# Redesigning a minibinder against a SitI3 family protein

The target is a SitI3 family protein from Paenibacillus, or possibly one domain of it. The binder has 70 residues.

Target sequence: MFYLFFLAANCPFHDVKRMVVDLLEGAEIIADSADELGLTTDAYHLTVTEGGDGVKFRSEDYRVSLDVQMWFDLYDGVDGRLNELMRFIGAVMQRHEGDCLLESNGDTAILLRKEQLVIADDSRLNGTQRFPFEHLGVSYRNDRTNVKFD

Starting binder: MSEKEVLEELERVLKIARENGVIKVTFKPPTRRGELVYIDKKTGKRRAIYFMAEEDGVRKLRRRVEKIIQ

Predicted complex (target, then binder):
Amino acid sequence: MFYLFFLAANCPFHDVKRMVVDLLEGAEIIADSADELGLTTDAYHLTVTEGGDGVKFRSEDYRVSLDVQMWFDLYDGVDGRLNELMRFIGAVMQRHEGDCLLESNGDTAILLRKEQLVIADDSRLNGTQRFPFEHLGVSYRNDRTNVKFD
Amino acid sequence: MSEKEVLEELERVLKIARENGVIKVTFKPPTRRGELVYIDKKTGKRRAIYFMAEEDGVRKLRRRVEKIIQ
Repeated sequence: MFYLFFLAANCPFHDVKRMVVDLLEGAEIIADSADELGLTTDAYHLTVTEGGDGVKFRSEDYRVSLDVQMWFDLYDGVDGRLNELMRFIGAVMQRHEGDCLLESNGDTAILLRKEQLVIADDSRLNGTQRFPFEHLGVSYRNDRTNVKFD
Repeated sequence: MSEKEVLEELERVLKIARENGVIKVTFKPPTRRGELVYIDKKTGKRRAIYFMAEEDGVRKLRRRVEKIIQ
């Protein structure tokens, strides 16, 4: 199970890397280069990159100017991994006011911030349990993410 | 499915995708991460599909590829 988070950070990439390390205190750094940061936590493996095809195509799809991609590989059998994901995403959203997009399994937009409007949409996710958006710590509206930008 | 069977199914799905007008496929075996780029026939836009080379990921990718080539 994986998630892609795209962000308009609008700052040098080394500052994005520093923020991620600070927010994930105690995570093990497994890669660190000019254009990539890789970390492991108890809940997920995270890769942070500057630019790339995802940034380009999702910027076109949503008419936004994204510049950073974060790939989260969630570990099987870890309780609360989605809560930890939401806490991290929310912390990033509080530090950076730019547009952002969260996709479930690389194809289902479940969270979108565009021009300060935050939309959360779990209507296309499988399962009976609501997605734990309450752990974001950011105000949002429950609505459909694909209707405005499809 | 075993790890070997997952990778064999992935190769079959990717072969079908390449034969049916997919623009680009990138697969990173160490991380099992993949990207498939195609042109959406309804909109003319380039789109990317992201996947993991694991049983559920490959099954989902197969369904997505089947829809693309319809």

The target's site spans strands carrying Phe2, Leu4, Thr47, Trp71, Asp73 and Asp107, and a helical stretch including Asp53, Gly54, Phe57, Arg58 and Asp61.

Every structure and change in binding here comes from computation, not from the lab. Each round swaps binder residues in the baseline, the best design so far.

## Round 1: arginine 33 to lysine

Arg33, on the binder's second strand, hydrogen-bonds to the target's Thr47, rests on Trp71 and forms a salt bridge with Asp73. Should lysine count as a gain in binding?

Prediction: Yes, it gains binding and becomes the baseline.

Lys33 gives up the salt bridge, keeps the other contacts and adds hydrogen bonds to the target's His45 and Trp71 backbone. Its smaller tip probably fits these polar groups better.

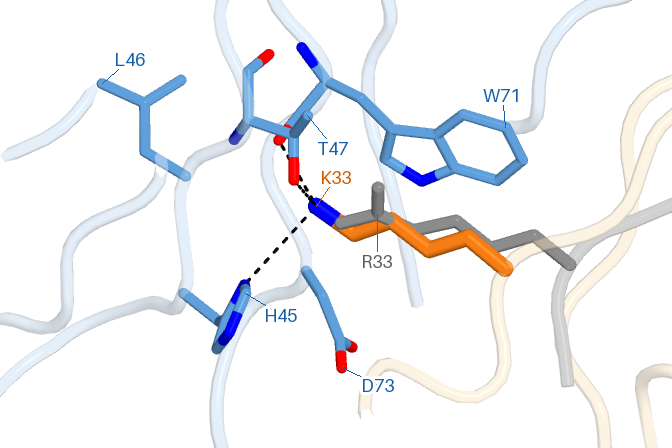
Arginine 33 (gray) to lysine (orange), with the target's His45, Thr47, Trp71 and Asp73 in blue. In every panel, a dashed line is a polar contact in that particular model; the text follows the consensus of the predictions, so the two can differ.

## Round 2: phenylalanine 51 to valine

Phe51, on the third strand, only grazes the target's Phe2 and Trp71. Which binds more strongly, the valine variant or the baseline?

Prediction: The baseline, by a wide margin.

The variant cannot be placed reliably on the target. Such light contacts hardly explain that; the ring may instead support the binder's own fold.

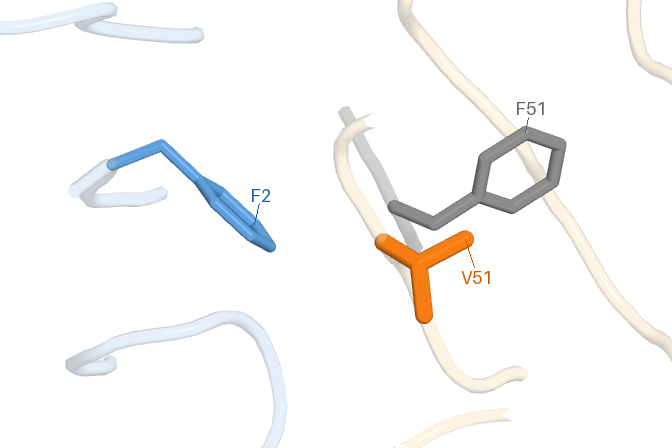
Phenylalanine 51 to valine, near the target's Phe2.

## Round 3: lysine 24 to threonine

Lys24, on the first strand, forms a salt bridge with the target's Asp53. With threonine, does the binder attach better?

Prediction: No, it attaches less well.

Thr24 makes no lasting contact with the target. Short and uncharged, it probably cannot replace lysine as a partner for the aspartate.

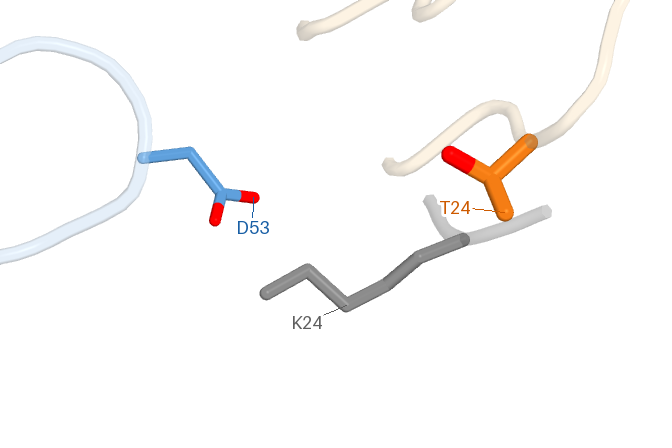
Lysine 24 to threonine, with the target's Asp53.

## Round 4: lysine 33 to glutamine and arginine 64 to lysine

Lys33 contacts the target's His45, Thr47 and Trp71, while Arg64, on the binder's second helix, now only brushes the target's Asp107. Does this pair weaken or strengthen binding?

Prediction: It strengthens binding, and both swaps enter the baseline.

Gln33 hydrogen-bonds to the target's Thr47 and Asp73 and still lies against Trp71. Lys64 forms a salt bridge with the target's Asp107 and a hydrogen bond to the Asn105 backbone. Meanwhile, binder Lys60 loses its bridge to Asp107, and binder Tyr50 stops packing against the target's Gly54. Either swap, or both, could account for the gain.

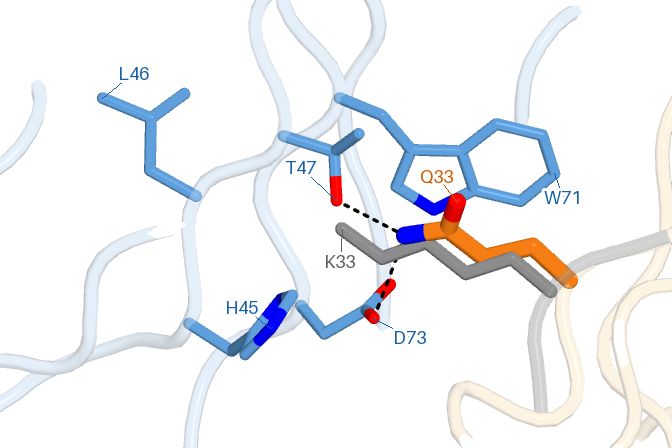
Lysine 33 to glutamine, among the target's His45, Thr47, Trp71 and Asp73.

## Round 5: glutamine 33 to tyrosine and arginine 47 to phenylalanine

Gln33 touches the target's Thr47, Trp71 and Asp73. Binder Arg47, on the third strand, pairs with the target's Asp61 and leans on Phe149. Is this variant a stronger binder or a weaker one?

Prediction: A much weaker one.

No convincing complex emerges. A ring may crowd position 33, and phenylalanine cannot form a salt bridge, but this round cannot separate the two effects.

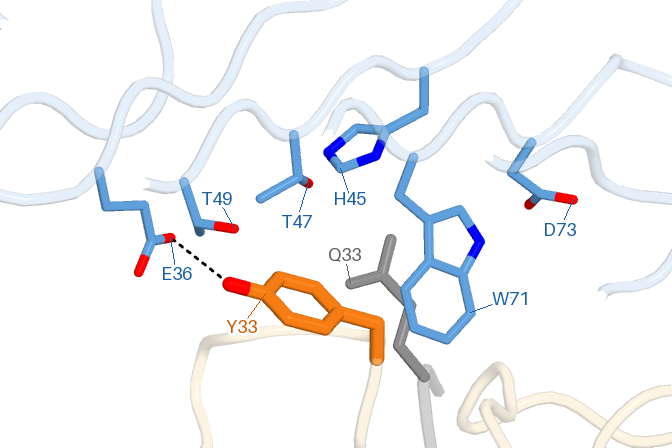
Glutamine 33 to tyrosine, with target residues including Thr47, Trp71 and Asp73.

## Round 6: glycine 34 to aspartate

Gly34, on the second strand, sits at the fringe of the target's Trp71. Does aspartate leave binding intact?

Prediction: No, it severely impairs binding.

Asp34 likewise only skims Trp71, but binder Met52 loses its packing against that ring. The contacts explain little of so large a drop; perhaps an added side chain distorts the binder's sheet.

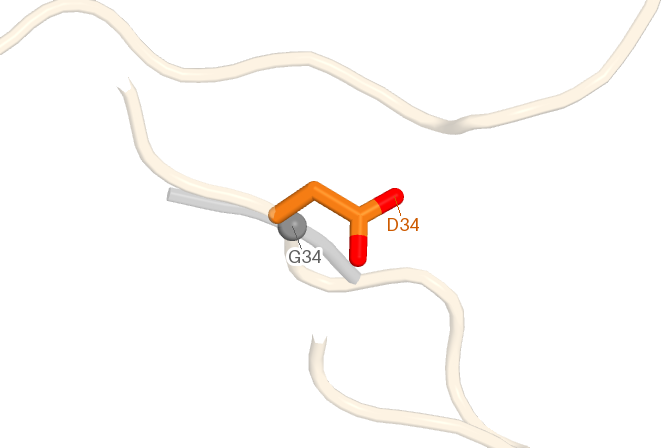
Glycine 34 to aspartate, with no target residue close enough to draw.

## Round 7: aspartate 56 to glutamate

Asp56, on the second helix, has no regular partner on the target. Is glutamate a gain in binding?

Prediction: No, the swap is neutral, and the baseline stays.

Glu56 finds no partner either. Lengthening an acid that does not engage the target seems to matter little.

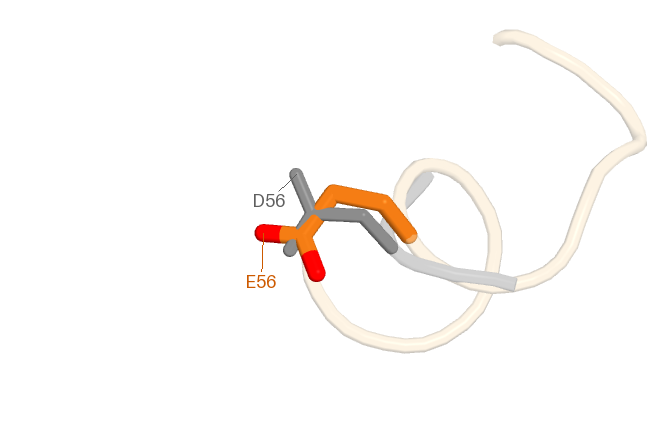
Aspartate 56 to glutamate, with no target residue near enough to show.

## Round 8: glutamine 33 to tryptophan

Gln33 lies against the target's Trp71 and hydrogen-bonds to Thr47 and Asp73. How does tryptophan rank against the baseline?

Prediction: The baseline binds far more strongly.

The variant has no dependable bound arrangement. A neighboring aromatic ring can invite stacking, but a rigid indole is probably too bulky here and cannot reproduce glutamine's hydrogen bonds.

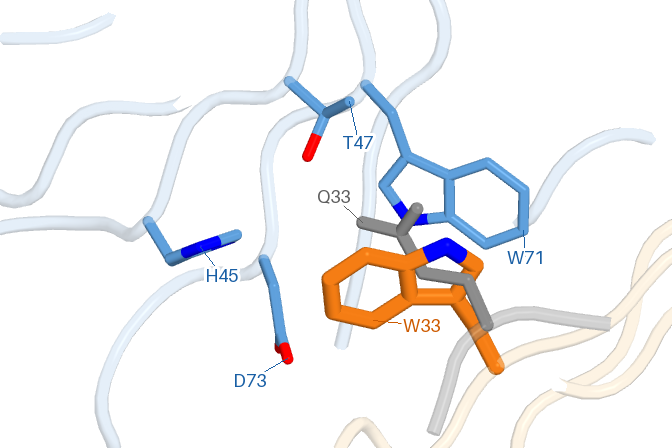
Glutamine 33 to tryptophan, beside the target's His45, Thr47, Trp71 and Asp73.

## Round 9: isoleucine 39 to valine

Ile39, on the second strand, makes no consistent contact with the target. With valine, does the binder attach better?

Prediction: No, about as before, so isoleucine stays.

Val39 also stays clear of the target. Both side chains are beta-branched and suit strands, which likely makes the exchange harmless.

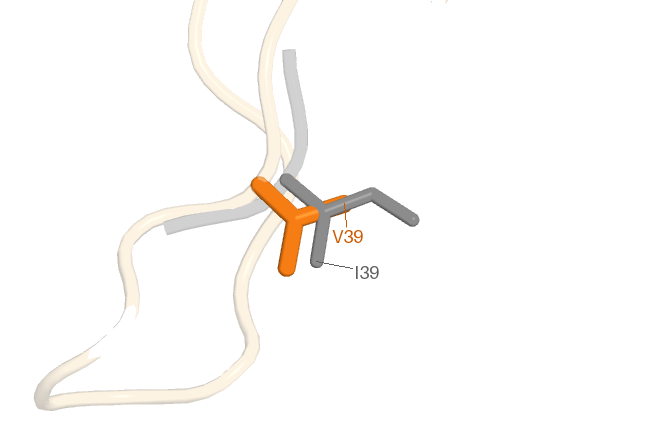
Isoleucine 39 to valine, with no target residue in drawing range.

## Round 10: tyrosine 50 to glutamate

Tyr50, on the third strand, packs against the target's Phe2, Leu4 and Trp71 and hydrogen-bonds to the Gly54 backbone. Does glutamate weaken or strengthen binding?

Prediction: It weakens binding.

Glu50 touches the same hydrophobic trio and trades the hydrogen bond for a salt bridge with the target's Arg58. Binder Ala48 and Lys64 lose hydrogen bonds to the target's Arg58 and Asn105, respectively. The new bridge apparently cannot repay the loss of a ring in this oily patch.

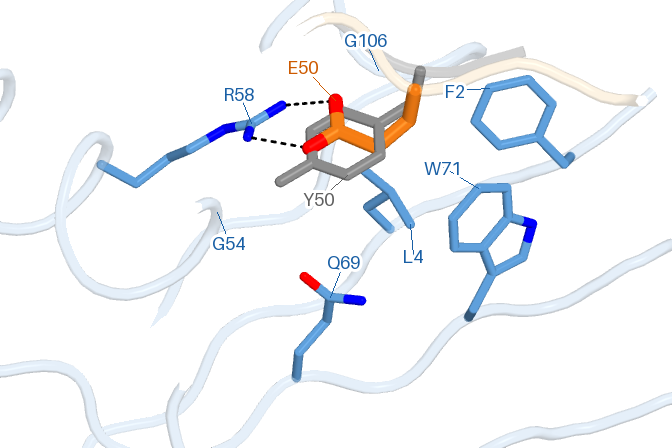
Tyrosine 50 to glutamate, with target residues including Phe2, Leu4, Arg58 and Trp71.

## Round 11: glutamine 33 to tyrosine

Gln33 links the target's Thr47 and Asp73 alongside Trp71. With tyrosine here and binder Arg47 retained, is the variant stronger or weaker?

Prediction: It is a far weaker binder.

Again, no credible complex forms. Tyrosine alone is enough to reproduce the outcome of round 5, leaving phenylalanine 47's effect unknown. As with tryptophan, ring bulk is the likely problem.

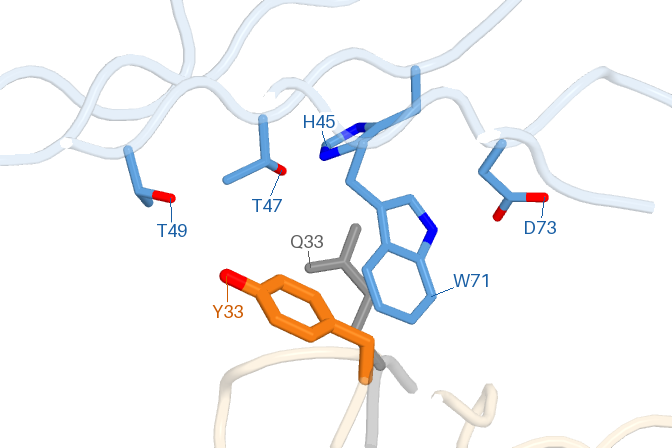
Glutamine 33 to tyrosine, near the target's His45, Thr47, Thr49, Trp71 and Asp73.

## Round 12: glutamine 33 to arginine and glutamate 35 to leucine

Gln33 meets the target's Thr47, Trp71 and Asp73. Glu35, on the same strand, sits near the target's like-charged Asp53. Do these swaps leave binding intact?

Prediction: No, they impair it greatly.

Arg33 contacts the target's His45, Thr47 and Trp71 and bridges to Asp73, while Leu35 packs against Asp53. Binder Tyr50 gains contacts with the target's Phe6, Gly54 and Gln69. However, binder Lys28 loses its salt bridge to the target's Glu36, and binder Met52 leaves the target's Asp73. These mixed changes do not explain the drop or single out either swap.

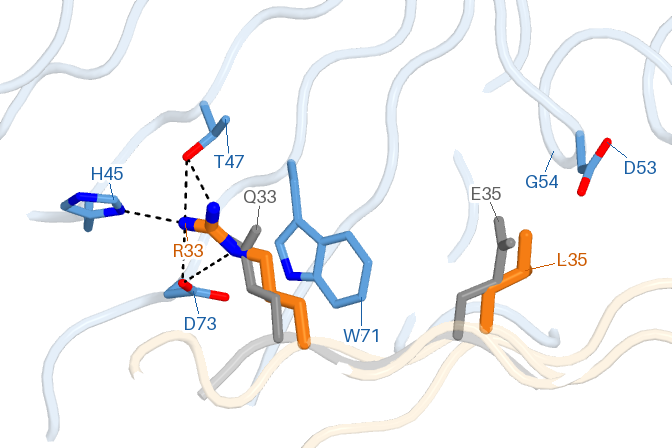
Glutamine 33 to arginine and glutamate 35 to leucine, with target residues including Thr47, Asp53, Trp71 and Asp73.

## Round 13: valine 37 to proline

Val37, on the second strand, rests against the target's Asp53 and Phe57. Should proline count as a gain in binding?

Prediction: No, it loses binding heavily.

The variant's position on the target becomes uncertain. Proline lacks a backbone amide hydrogen and restricts backbone angles, so it probably disrupts the strand.

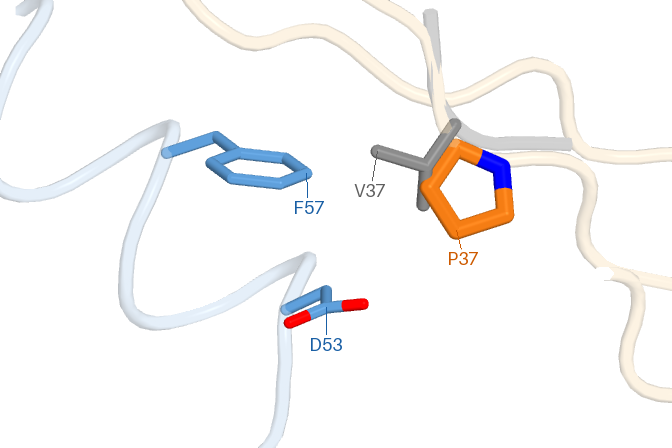
Valine 37 to proline, facing the target's Asp53 and Phe57.

## Round 14: glutamine 33 and glutamate 35, both to arginine

Gln33 contacts the target's Thr47, Trp71 and Asp73, and Glu35 lies close to the target's Asp53. Which binds more strongly, the double arginine variant or the baseline?

Prediction: The baseline, by far.

No trustworthy complex results, despite the apparent match of charges. Two long, positive side chains may crowd each other. This round and round 12 both include Arg33 and remove Glu35, so neither change can be blamed alone.

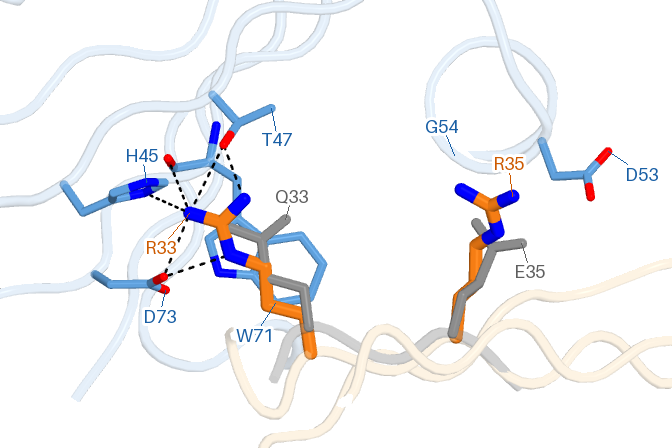
Glutamine 33 and glutamate 35 to arginine, with target residues including Thr47, Asp53, Trp71 and Asp73.

## Round 15: tyrosine 50 to methionine

Tyr50 nestles against the target's Phe2, Leu4 and Trp71, with a hydrogen bond to the Gly54 backbone. With methionine, does the binder attach better?

Prediction: No, it attaches less well.

Met50 keeps the packing partners but loses that hydrogen bond. As with glutamate, binder Ala48 and Lys64 lose theirs too. Hydrophobicity alone seems insufficient, suggesting that tyrosine's flat ring, its hydroxyl or both matter.

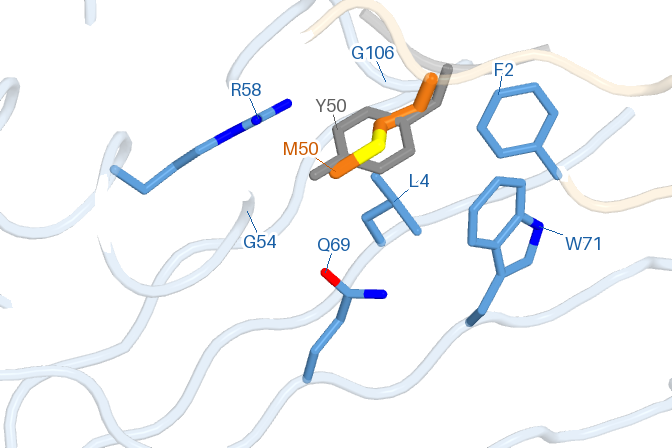
Tyrosine 50 to methionine, with target residues including Phe2, Leu4, Gly54 and Trp71.

## Round 16: arginine 46 to lysine

Arg46, on the third strand, leans against the target's Phe57. Does lysine weaken or strengthen binding?

Prediction: Neither; binding holds steady, and arginine stays.

Lys46 rests on the same ring, so this contact does not appear to require arginine's guanidinium group.

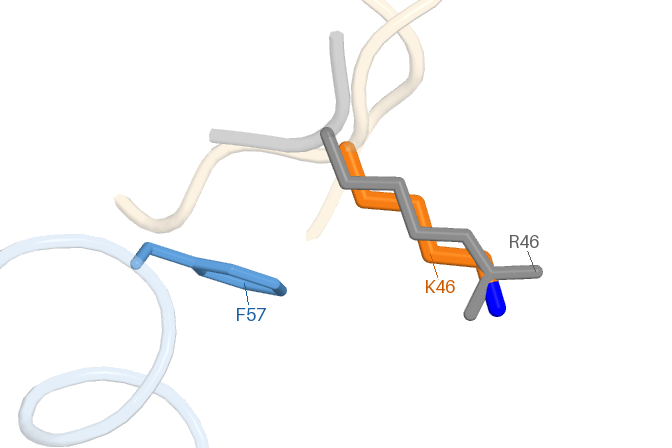
Arginine 46 to lysine, against the target's Phe57.

## Round 17: arginine 46 to asparagine

Arg46 has the target's Phe57 as its partner. Does shorter, uncharged asparagine make a stronger binder or a weaker one?

Prediction: Neither; it binds equivalently, leaving the baseline unchanged.

Asn46 still touches Phe57. Together with lysine, this suggests that neither length nor charge is critical here.

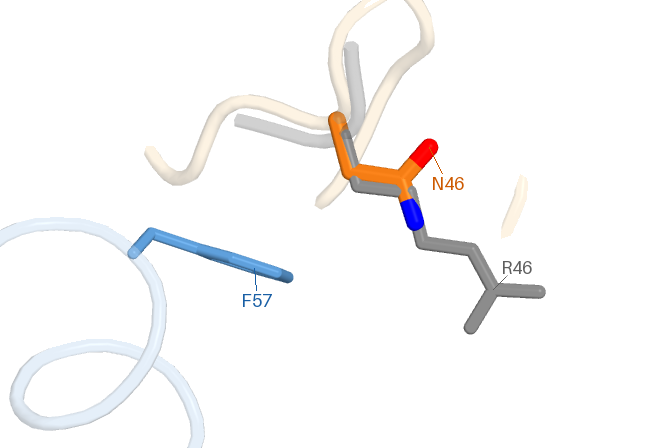
Arginine 46 to asparagine, next to the target's Phe57.

## Round 18: lysine 24 to tyrosine

Lys24 pairs its positive charge with the target's Asp53. Does tyrosine leave binding intact?

Prediction: No, it impairs binding.

Tyr24 reaches Asp53, but through a hydrogen bond only. Since threonine also falls short, charge probably matters as well as reach.

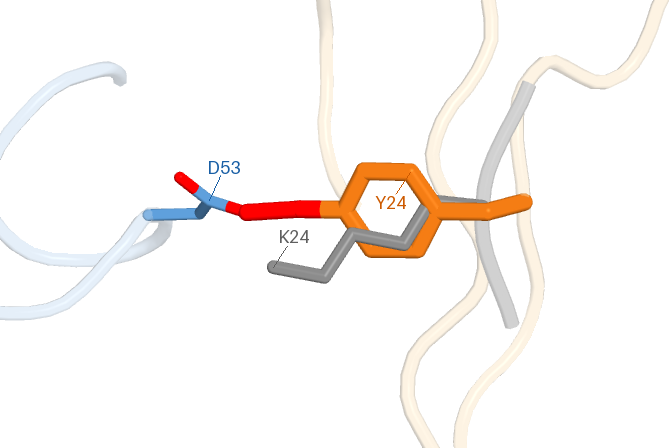
Lysine 24 to tyrosine, beside the target's Asp53.

## Round 19: alanine 48 to isoleucine

Ala48, on the third strand, touches the target's Phe57 and makes a backbone hydrogen bond with Arg58. Should isoleucine count as a gain in binding?

Prediction: Yes, it gains binding and becomes the baseline.

Ile48 packs against the target's Asp53, Gly54 and Phe57, probably filling space that alanine leaves open. Binder Tyr50 adds packing with the target's Phe6 and Gln69, plus a hydrogen bond to Gln69. The closer fit seems to outweigh the hydrogen bonds lost to the target's Arg58, Gly54 and Asn105.

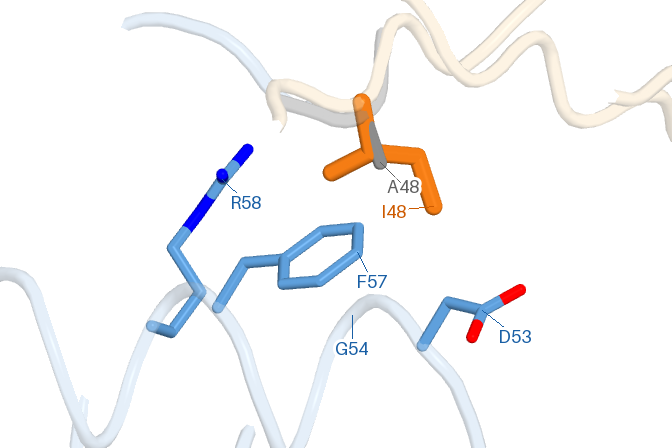
Alanine 48 to isoleucine, with the target's Asp53, Gly54, Phe57 and Arg58.

## The resulting design

The best design carries arginine 33 to glutamine, alanine 48 to isoleucine and arginine 64 to lysine. It is predicted to bind far better than the start, with a confidently modelled interface.

Final binder: MSEKEVLEELERVLKIARENGVIKVTFKPPTRQGELVYIDKKTGKRRIIYFMAEEDGVRKLRRKVEKIIQ

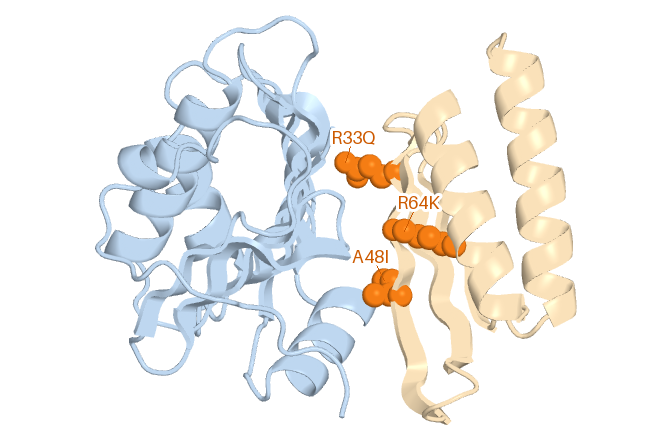
The final complex, with the target pale blue, the binder pale orange and the changed side chains as orange spheres.

## What this target wants

The predictions favor a hydrophobic center: tyrosine at binder position 50 against the target's Phe2, Leu4 and Trp71, with binder Met52 nearby, and branched Ile48 and Val37 against the target's helix around Phe57.

Around it, they favor lysine at binder position 24 for the target's Asp53, and a slender, polar side chain at binder position 33, such as glutamine, for the target's Thr47 and Asp73. Binder Lys28, Arg47 and Lys64 supply modelled salt bridges to the target's Glu36, Asp61 and Asp107, though none is tested alone. Binder positions 39, 46 and 56 tolerate the swaps tried.

The predictions argue against rings at binder position 33, proline at 37, and replacing Glu35 alongside Arg33. They also favor keeping binder Gly34 and Phe51, which hardly touch the target but may help hold the binding surface in shape.